# Refining a nanobody against a PadR family regulator

The target is a PadR family transcriptional regulator from Bacillota.

Target sequence: MGGKSRGPLTEPMFYVLMSFLKRDMCGTEITEFVERRTGGRVRLGPGTLYTLLGKFQDEKLIEETEVDGRKRTYHLTSKGRSVYQEELDRLRQCVQDADEEELP

Starting nanobody, numbered sequentially: DVQLVESGGGLVQPGGSLRLSCAASGFISENFILGWFRQAPGKEREFIGAILVSDGETWYAYSEKGRFTISRDNSKNTLYLQMNSLRPEDTAVYYCAAIDLASLFEDGIEYWGQGTLVTVSS

Structure prediction before any mutation:
């Protein structure tokens, strides 16, 4: 196992980071994206969402791009993209391992 | 279910300090995040900071870093918010919340207290 990696993301964390892959997002857009992407399986209350955004800002995974008294928009940093990619790679390995075990 | 009750609010002068408590009852697993929010009149509810139960990691809203400190007493199942250098704009109802990251599929994954009023005024 080369290099250091952070541990697994919870599912809400993973989908929140995913929401930023194509553009900057505000809180309501993130909520809508996650619900739509997961078909309602993962739903974010406002407490959960803003707690996670606070965590991600503290860890430098996202940054605010515009501060307006009525709207906050965030963007995914290169560190945040790497964290997302590490979790995606972990999940792909899990699926590959399962597929190989099921081979005759 | 989890129930949360805040206490410790009241009237305090600018520059003063106040410690809020949140007593939690019910089952709180390692996957919970415990947090503080506030809501001033006419404004949206605002995140202050949180603690992850499993390892005690804390994080804060960027704007509140340095004046407020979150801590937890595991033996008493109590969350604290220490507030220093209080200003009139800190006047708000303060809420604690418990968020179960393992159960985010259903409505009600977030548990909220009823809030405690903090007034900062001379």
């Amino acid at each position: 196992m080369g290099g250091k990696s952070r541990g697994p993301l919870t599912e809400p964390m993973f989908y929140v980071l995913m929401s930023f892959l194509k553009r900057d997002m505000c809180g309501t857009e993130i909520t809508e994206f996650v619900e739509r992407r997961t078909g309602g399986r993962v739903r974010l209350g406002p407490g959960t969402l803003y707690t996670l955004l606070g965590k991600f800002q503290d860890e430098k995974l996202i940054e605010e791009t515009e501060v307006d008294g009525r709207k906050r928009t965030y963007h995914l940093t290169s560190k945040g993209r790497s964290v997302y990619q590490e979790e995606l790679d972990r999940l792909r390995q899990c699926v590959q391992d399962a597929d190989e075990e099921e081979l005759p | 279910d989890v129930q949360l009750v805040e206490s410790g609010g009241g009237l305090v002068q600018p520059g003063g300090s106040l410690r809020l408590s949140c007593a939690a009852s019910g089952f709180i697993s390692e996957n919970f995040i415990l947090g503080w929010f506030r809501q001033a009149p006419g404004k949206e509810r605002e995140f202050i900071g949180a603690i992850l139960v499993s390892d005690g990691e804390t994080w804060y809203a960027y704007s509140e870093k340095g004046r407020f400190t979150i801590s937890r007493d595991n033996s008493k199942n109590t969350l604290y918010l220490q507030m220093n250098s209080l200003r009139p704009e800190d006047t708000a109802v303060y809420y604690c919340a418990a968020i179960d990251l393992a159960s985010l599929f259903e409505d009600g994954i977030e548990y909220w207290g009823q809030g405690t009023l903090v007034t900062v005024s001379s």

All structures and outcomes here are computed predictions, not experimental measurements.

## Around the target's Thr51

Problem: Round 1 changes binder tryptophan 59 to threonine and glutamate 106 to aspartate. Trp59 hydrogen-bonds to the target's Thr51 backbone and lies against Thr51, Gly54, Lys55 and Asp58; Glu106 has no stable contact. Would this disrupt binding?

Solution: Yes, predicted binding is severely disrupted. No reliable pose emerges, plausibly because threonine cannot cover the helix surface as tryptophan's broad ring does.

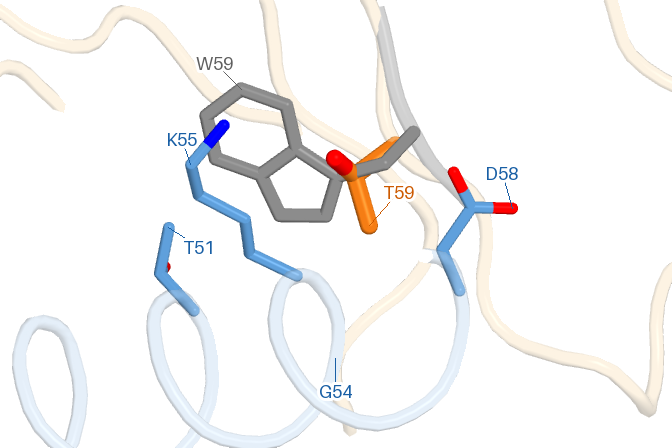
Tryptophan 59 to threonine, overlaid on the parent pose (old side chain gray, new orange), with target Thr51, Gly54, Lys55 and Asp58 in blue. Here and below, any dashes link polar atoms that lie close in one sampled model; a bond that most other predictions lack is treated as absent in the text.

Problem: Round 2 changes binder tryptophan 59 to proline and glutamate 110 to leucine. Trp59 covers the helix, while Glu110 hydrogen-bonds to target Thr48's side chain and the Gly47 and Thr48 backbone. In what direction, if any, would binding move?

Solution: Sharply downward, by prediction. The binder finds no convincing placement, perhaps because neither new side chain can form hydrogen bonds.

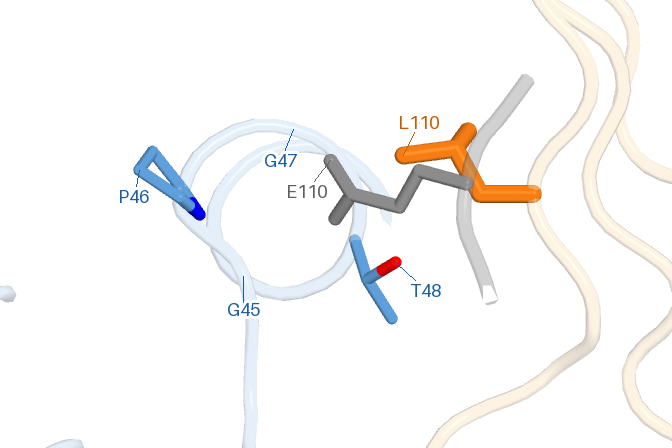
Glutamate 110 to leucine, with target Gly45 through Thr48.

## CDR3 and its neighbouring loops

Problem: Binder Ile33 rests on target Thr51, and binder Asp107 forms a salt bridge with target Arg43. Suppose round 3 changes isoleucine 33 to alanine and aspartate 107 to asparagine. Is that an upgrade?

Solution: No, the prediction is a wash, and the parent sequence stays. Ala33 grazes Thr51, Asn107 still meets Arg43, and binder Leu104 reaches target Glu11. The salt bridge appears dispensable.

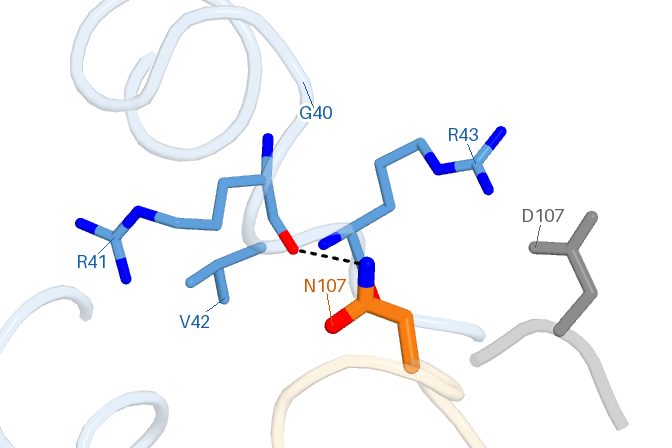
Aspartate 107 to asparagine near target Arg43, with the parent overlaid on the new pose.

Problem: Round 4 changes binder leucine 34 to methionine and leucine 104 to alanine. Neither leucine consistently touches the target. Is the effect on affinity positive, negative or null?

Solution: Positive, as modelled, and both substitutions enter the parent sequence. Met34 makes no lasting contact and Ala104 only brushes target Glu11, so the contacts leave this gain unexplained.

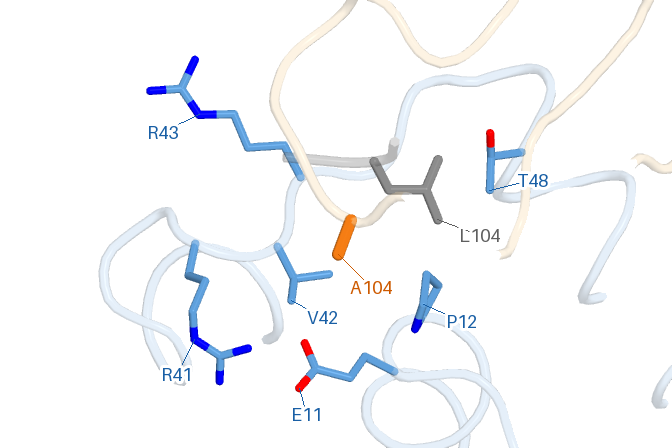
Leucine 104 to alanine, with target Glu11, Pro12 and Arg41 through Arg43.

Problem: Binder Glu57 pairs with target Lys55, close to the target's acidic Asp58 and Glu59; binder Glu110 bonds to target Gly47 and Thr48. Which way does binding move in round 5, with glutamate 57 to histidine and glutamate 110 to phenylalanine?

Solution: Predicted binding falls steeply. No dependable pose remains, possibly because both carboxylates are gone.

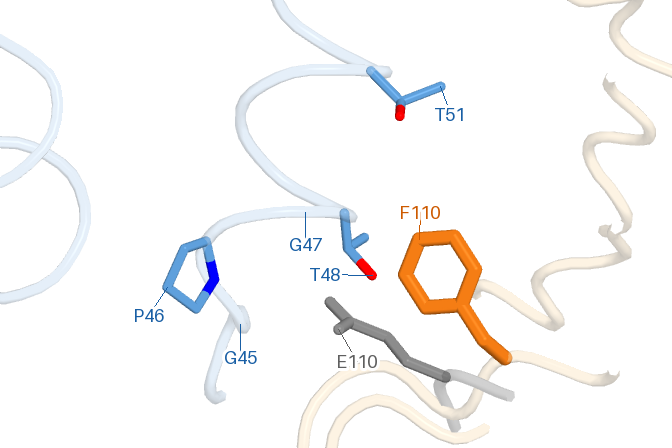
Glutamate 110 to phenylalanine, with target Gly45 through Thr48 and Thr51.

Problem: Round 6 changes binder leucine 52 to aspartate and phenylalanine 105 to glycine. Leu52 leans on target Arg6, and Phe105 skims target Arg41. Is this likely to hurt the interaction?

Solution: No, it is predicted to help, and both join the parent sequence. Asp52 has no stable partner, while Gly105 forms a backbone-to-backbone hydrogen bond with Arg41. Glycine's flexibility may allow that approach, though neither substitution is tested alone.

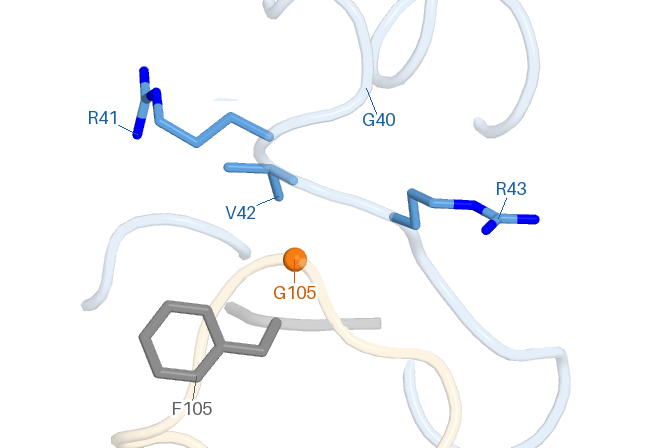
Phenylalanine 105 to glycine, with target Gly40 through Arg43.

## CDR2 and the target's Lys55

Problem: Round 7 changes binder glutamate 57 to aspartate and tryptophan 59 to serine. Glu57 pairs with target Lys55, and Trp59 spans the helix from target Thr51 to Asp58. Would this disrupt binding?

Solution: Yes, modelled binding suffers greatly. Asp57 lacks the salt bridge yet remains near target Glu59's negative charge. Ser59 keeps only target Lys55 and Asp58. Both replacements may be too short.

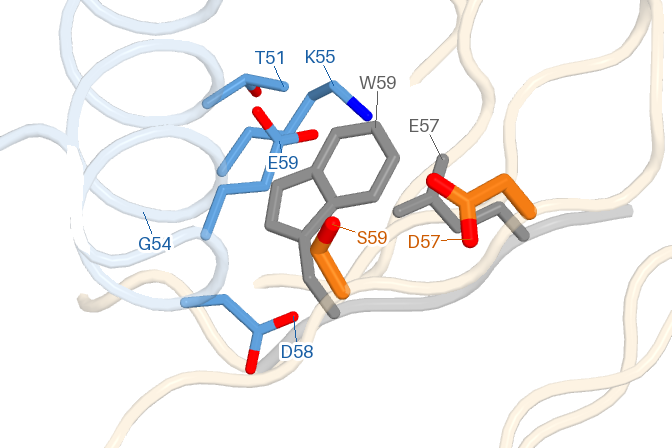
Tryptophan 59 to serine and glutamate 57 to aspartate, with target Thr51, Lys55, Asp58 and Glu59.

Problem: Round 8 changes binder tryptophan 59 to asparagine and glycine 105 to glutamine. The originals bond to the target backbone at Thr51 and Arg41, respectively. In what direction, if any, would binding move?

Solution: Far downward, in the prediction. Asn59 touches target Gly54 and Asp58, but both hydrogen bonds vanish. Contacts with target Lys55 and Thr10 also go, suggesting a wider loosening.

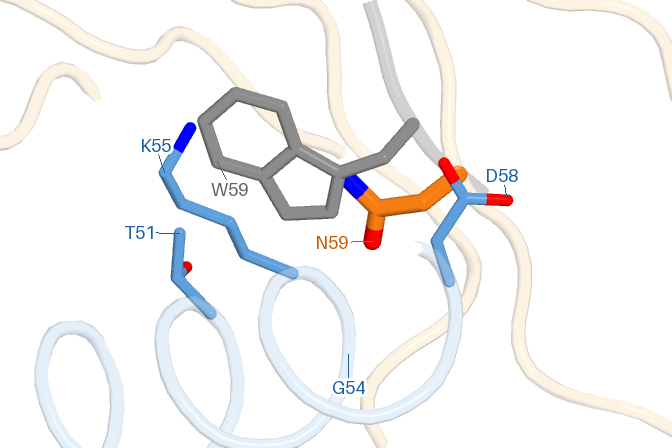
Tryptophan 59 to asparagine, with target Thr51, Gly54, Lys55 and Asp58.

Problem: Binder Thr58 grazes target Asp58, on the helix that binder Trp59 covers. Suppose round 9 changes threonine 58 to isoleucine and tryptophan 59 to proline. Is that an upgrade?

Solution: No, a large predicted downgrade. Neither new residue holds a contact, and target Lys55 switches from binder Glu57 to Asp52. Proline removes the aromatic surface and may also distort the backbone.

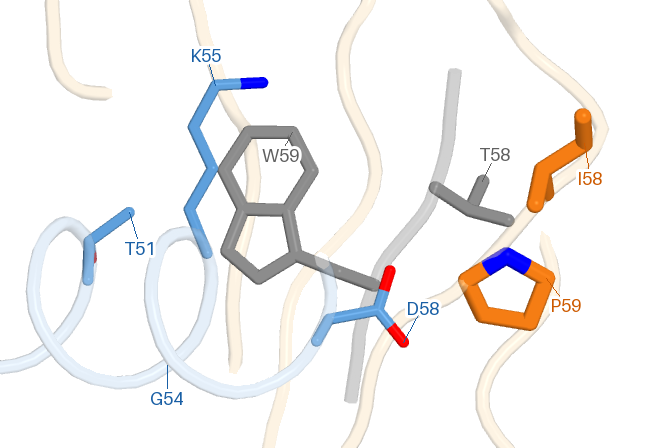
Tryptophan 59 to proline and threonine 58 to isoleucine, with target Thr51, Gly54, Lys55 and Asp58.

## Along the target from Arg41 to Thr48

Problem: Round 10 changes binder aspartate 107 to alanine and glutamate 110 to aspartate. Asp107 now only brushes target Arg43; Glu110 nestles against target Gly45, Gly47 and Thr48. Is the effect on affinity positive, negative or null?

Solution: Negative, as computed. Ala107 meets target Pro12, and Asp110 retains the hydrogen bonds but fits less snugly against Thr48. Glutamate's extra length may matter, although either substitution could be responsible.

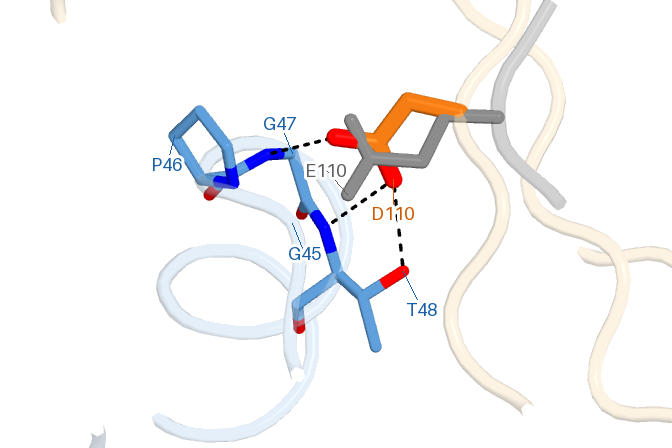
Glutamate 110 to aspartate, with target Gly45 through Thr48.

Problem: Binder Trp59 bonds to target Thr51, and binder Glu110 to target Gly47 and Thr48. Which way does binding move in round 11, with tryptophan 59 to glutamate and glutamate 110 to tyrosine?

Solution: It is predicted to plunge. No credible pose appears; glutamate probably cannot replace a broad ring, nor tyrosine a compact carboxylate.

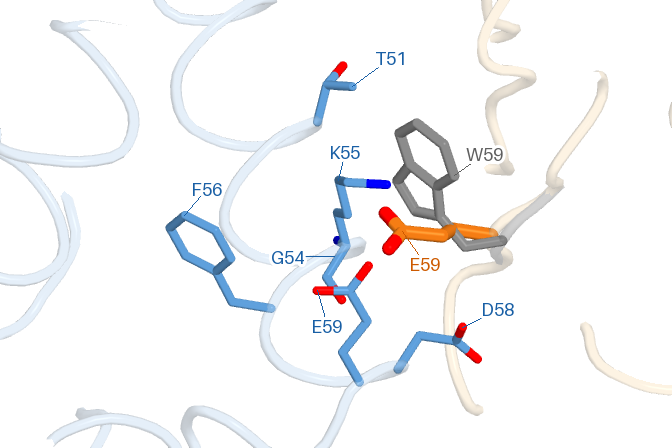
Tryptophan 59 to glutamate, overlaid on the parent pose, with target Thr51, Lys55, Asp58 and Glu59.

Problem: Round 12 changes binder glycine 105 to tryptophan and glutamate 110 to aspartate. Gly105 bonds to target Arg41, and Glu110 sits against target Gly45, Gly47 and Thr48. Is this likely to hurt?

Solution: Yes, predicted binding weakens greatly. Trp105 loses Arg41, and Asp110 keeps its hydrogen bonds but lies snugly only against Gly47. Binder Ile33 also leaves target Thr51. The added bulk may displace CDR3.

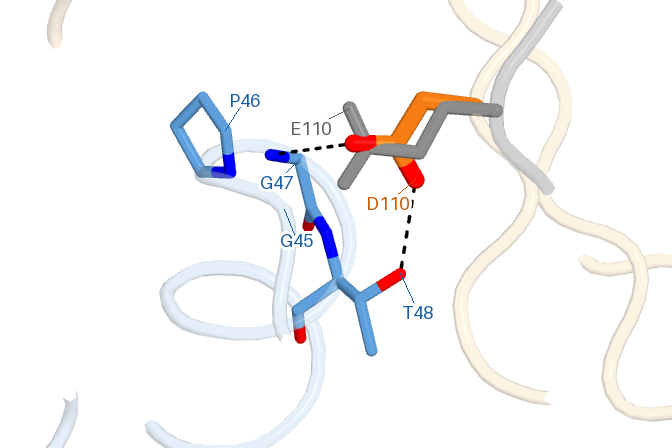
Glutamate 110 to aspartate, beside target Gly45, Pro46, Gly47 and Thr48.

Problem: Round 13 changes binder isoleucine 33 to glutamine and glycine 105 to tyrosine. Ile33 touches target Thr51, and Gly105 bonds to target Arg41. Would this disrupt binding?

Solution: Yes, modelled binding declines. Gln33 keeps Thr51, while Tyr105 rests against Arg41 without the backbone bond. That loss may outweigh new contacts with target Pro12, Gly54 and Lys55.

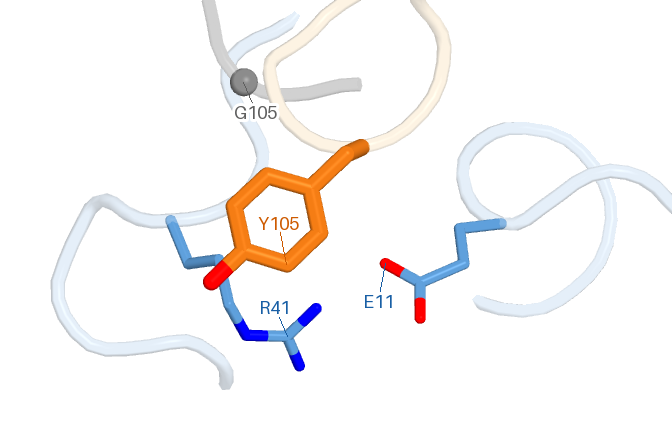
Glycine 105 to tyrosine near target Glu11 and Arg41, with the parent overlaid on the new pose.

## The loops facing target Thr10, Arg43 and Lys55

Problem: Round 14 changes binder tryptophan 59 to aspartate and leucine 101 to alanine. Trp59 covers the helix around target Gly54, and Leu101 contacts target Thr10. In what direction, if any, would binding move?

Solution: Downward, by prediction. The binder adopts a different pose, with Asp59 hydrogen-bonding to target Tyr50 and pairing with target Arg72, and Ala101's backbone bonding to target Lys55. These polar contacts apparently cannot repay the lost packing.

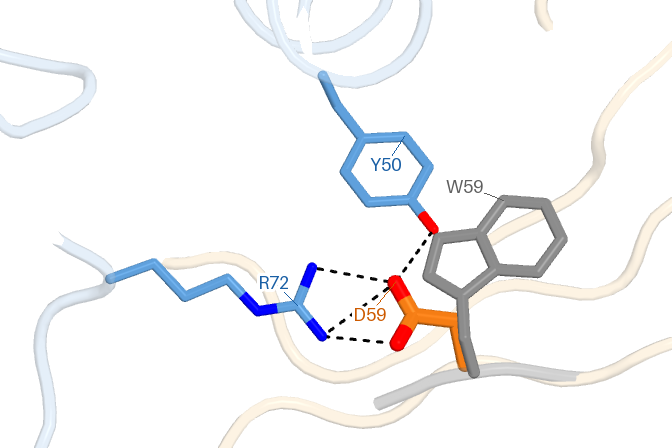
Tryptophan 59 to aspartate near target Tyr50 and Arg72, with the parent overlaid on the new pose.

Problem: Suppose round 15 changes binder glutamate 57 to aspartate, threonine 58 to isoleucine and tryptophan 59 to methionine. The originals respectively pair with target Lys55, graze target Asp58 and cover their helix. Is that an upgrade?

Solution: No, a major computed downgrade. Met59 keeps Lys55 and Asp58 but loses target Thr51 and Gly54, and the salt bridge passes to binder Asp52. Hydrophobicity alone seems a poor substitute for tryptophan's shape and hydrogen-bond donor.

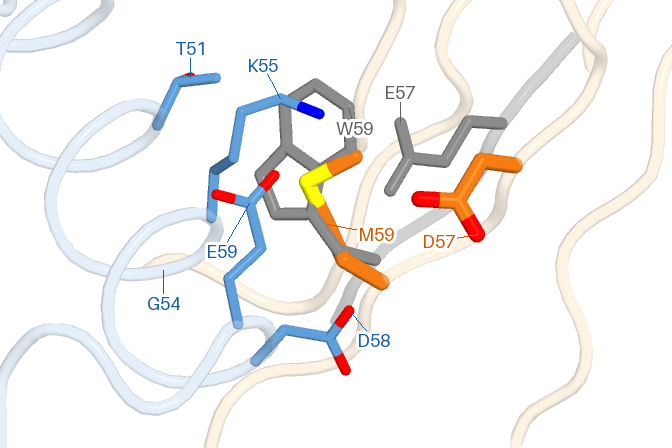
Tryptophan 59 to methionine and glutamate 57 to aspartate, with target Thr51, Gly54, Lys55 and Asp58.

Problem: Round 16 changes binder isoleucine 33 to alanine, aspartate 107 to glycine and isoleucine 109 to arginine. Ile33 rests on target Thr51, Asp107 brushes target Arg43, and Ile109 has no regular contact. Is the effect on affinity positive, negative or null?

Solution: Positive, as predicted, and all three are kept. Ala33 and Gly107 only skim those partners, and Arg109 has none. Binder Leu101 now bonds through its backbone to target Thr10 and touches target Met13, binder Ala104 meets target Val42, and binder Glu57 loses its salt bridge. CDR3 may settle differently, but no single substitution can be credited.

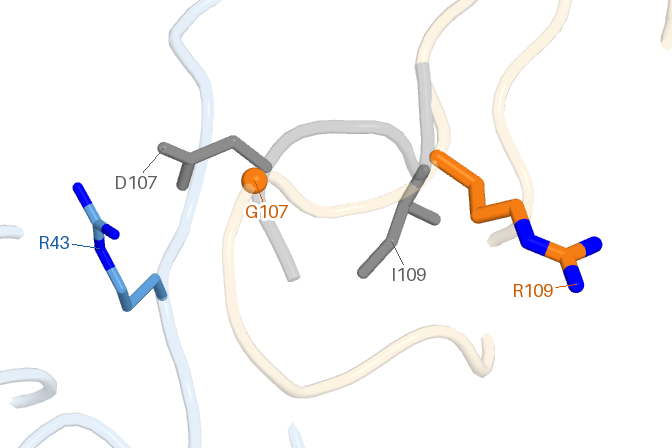
Aspartate 107 to glycine and isoleucine 109 to arginine, with target Arg43.

## The whole interface

The best design comes from round 16 and is predicted to bind far better than the start. It carries Ala33, Met34, Asp52, Ala104, Gly105, Gly107 and Arg109.

Final sequence: DVQLVESGGGLVQPGGSLRLSCAASGFISENFAMGWFRQAPGKEREFIGAIDVSDGETWYAYSEKGRFTISRDNSKNTLYLQMNSLRPEDTAVYYCAAIDLASAGEGGREYWGQGTLVTVSS

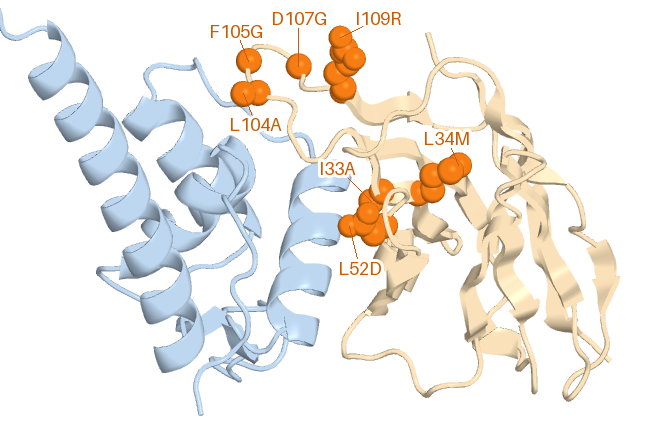
The final complex, with the target pale blue, the binder pale orange and changed side chains as orange spheres.

The predictions favor tryptophan at binder position 59, covering the target helix and bonding to its Thr51 backbone, and glutamate at 110, reaching target Gly47 and Thr48. Every variant replacing either fares worse, though always alongside other substitutions. Hydrophobic binder residues Phe37, Phe47, Ile99 and Trp112 support them over target Gly47 to Thr51.

In CDR3, the favored design has small residues at 104, 105 and 107, with Leu101 against target Met13 and Leu52, and binder Glu106 paired with target Arg43. The starting salt bridges from binder positions 57 and 107 appear optional. The predictions argue against bulk at 105, shortening or neutralizing Glu110, and giving up the ring of Trp59.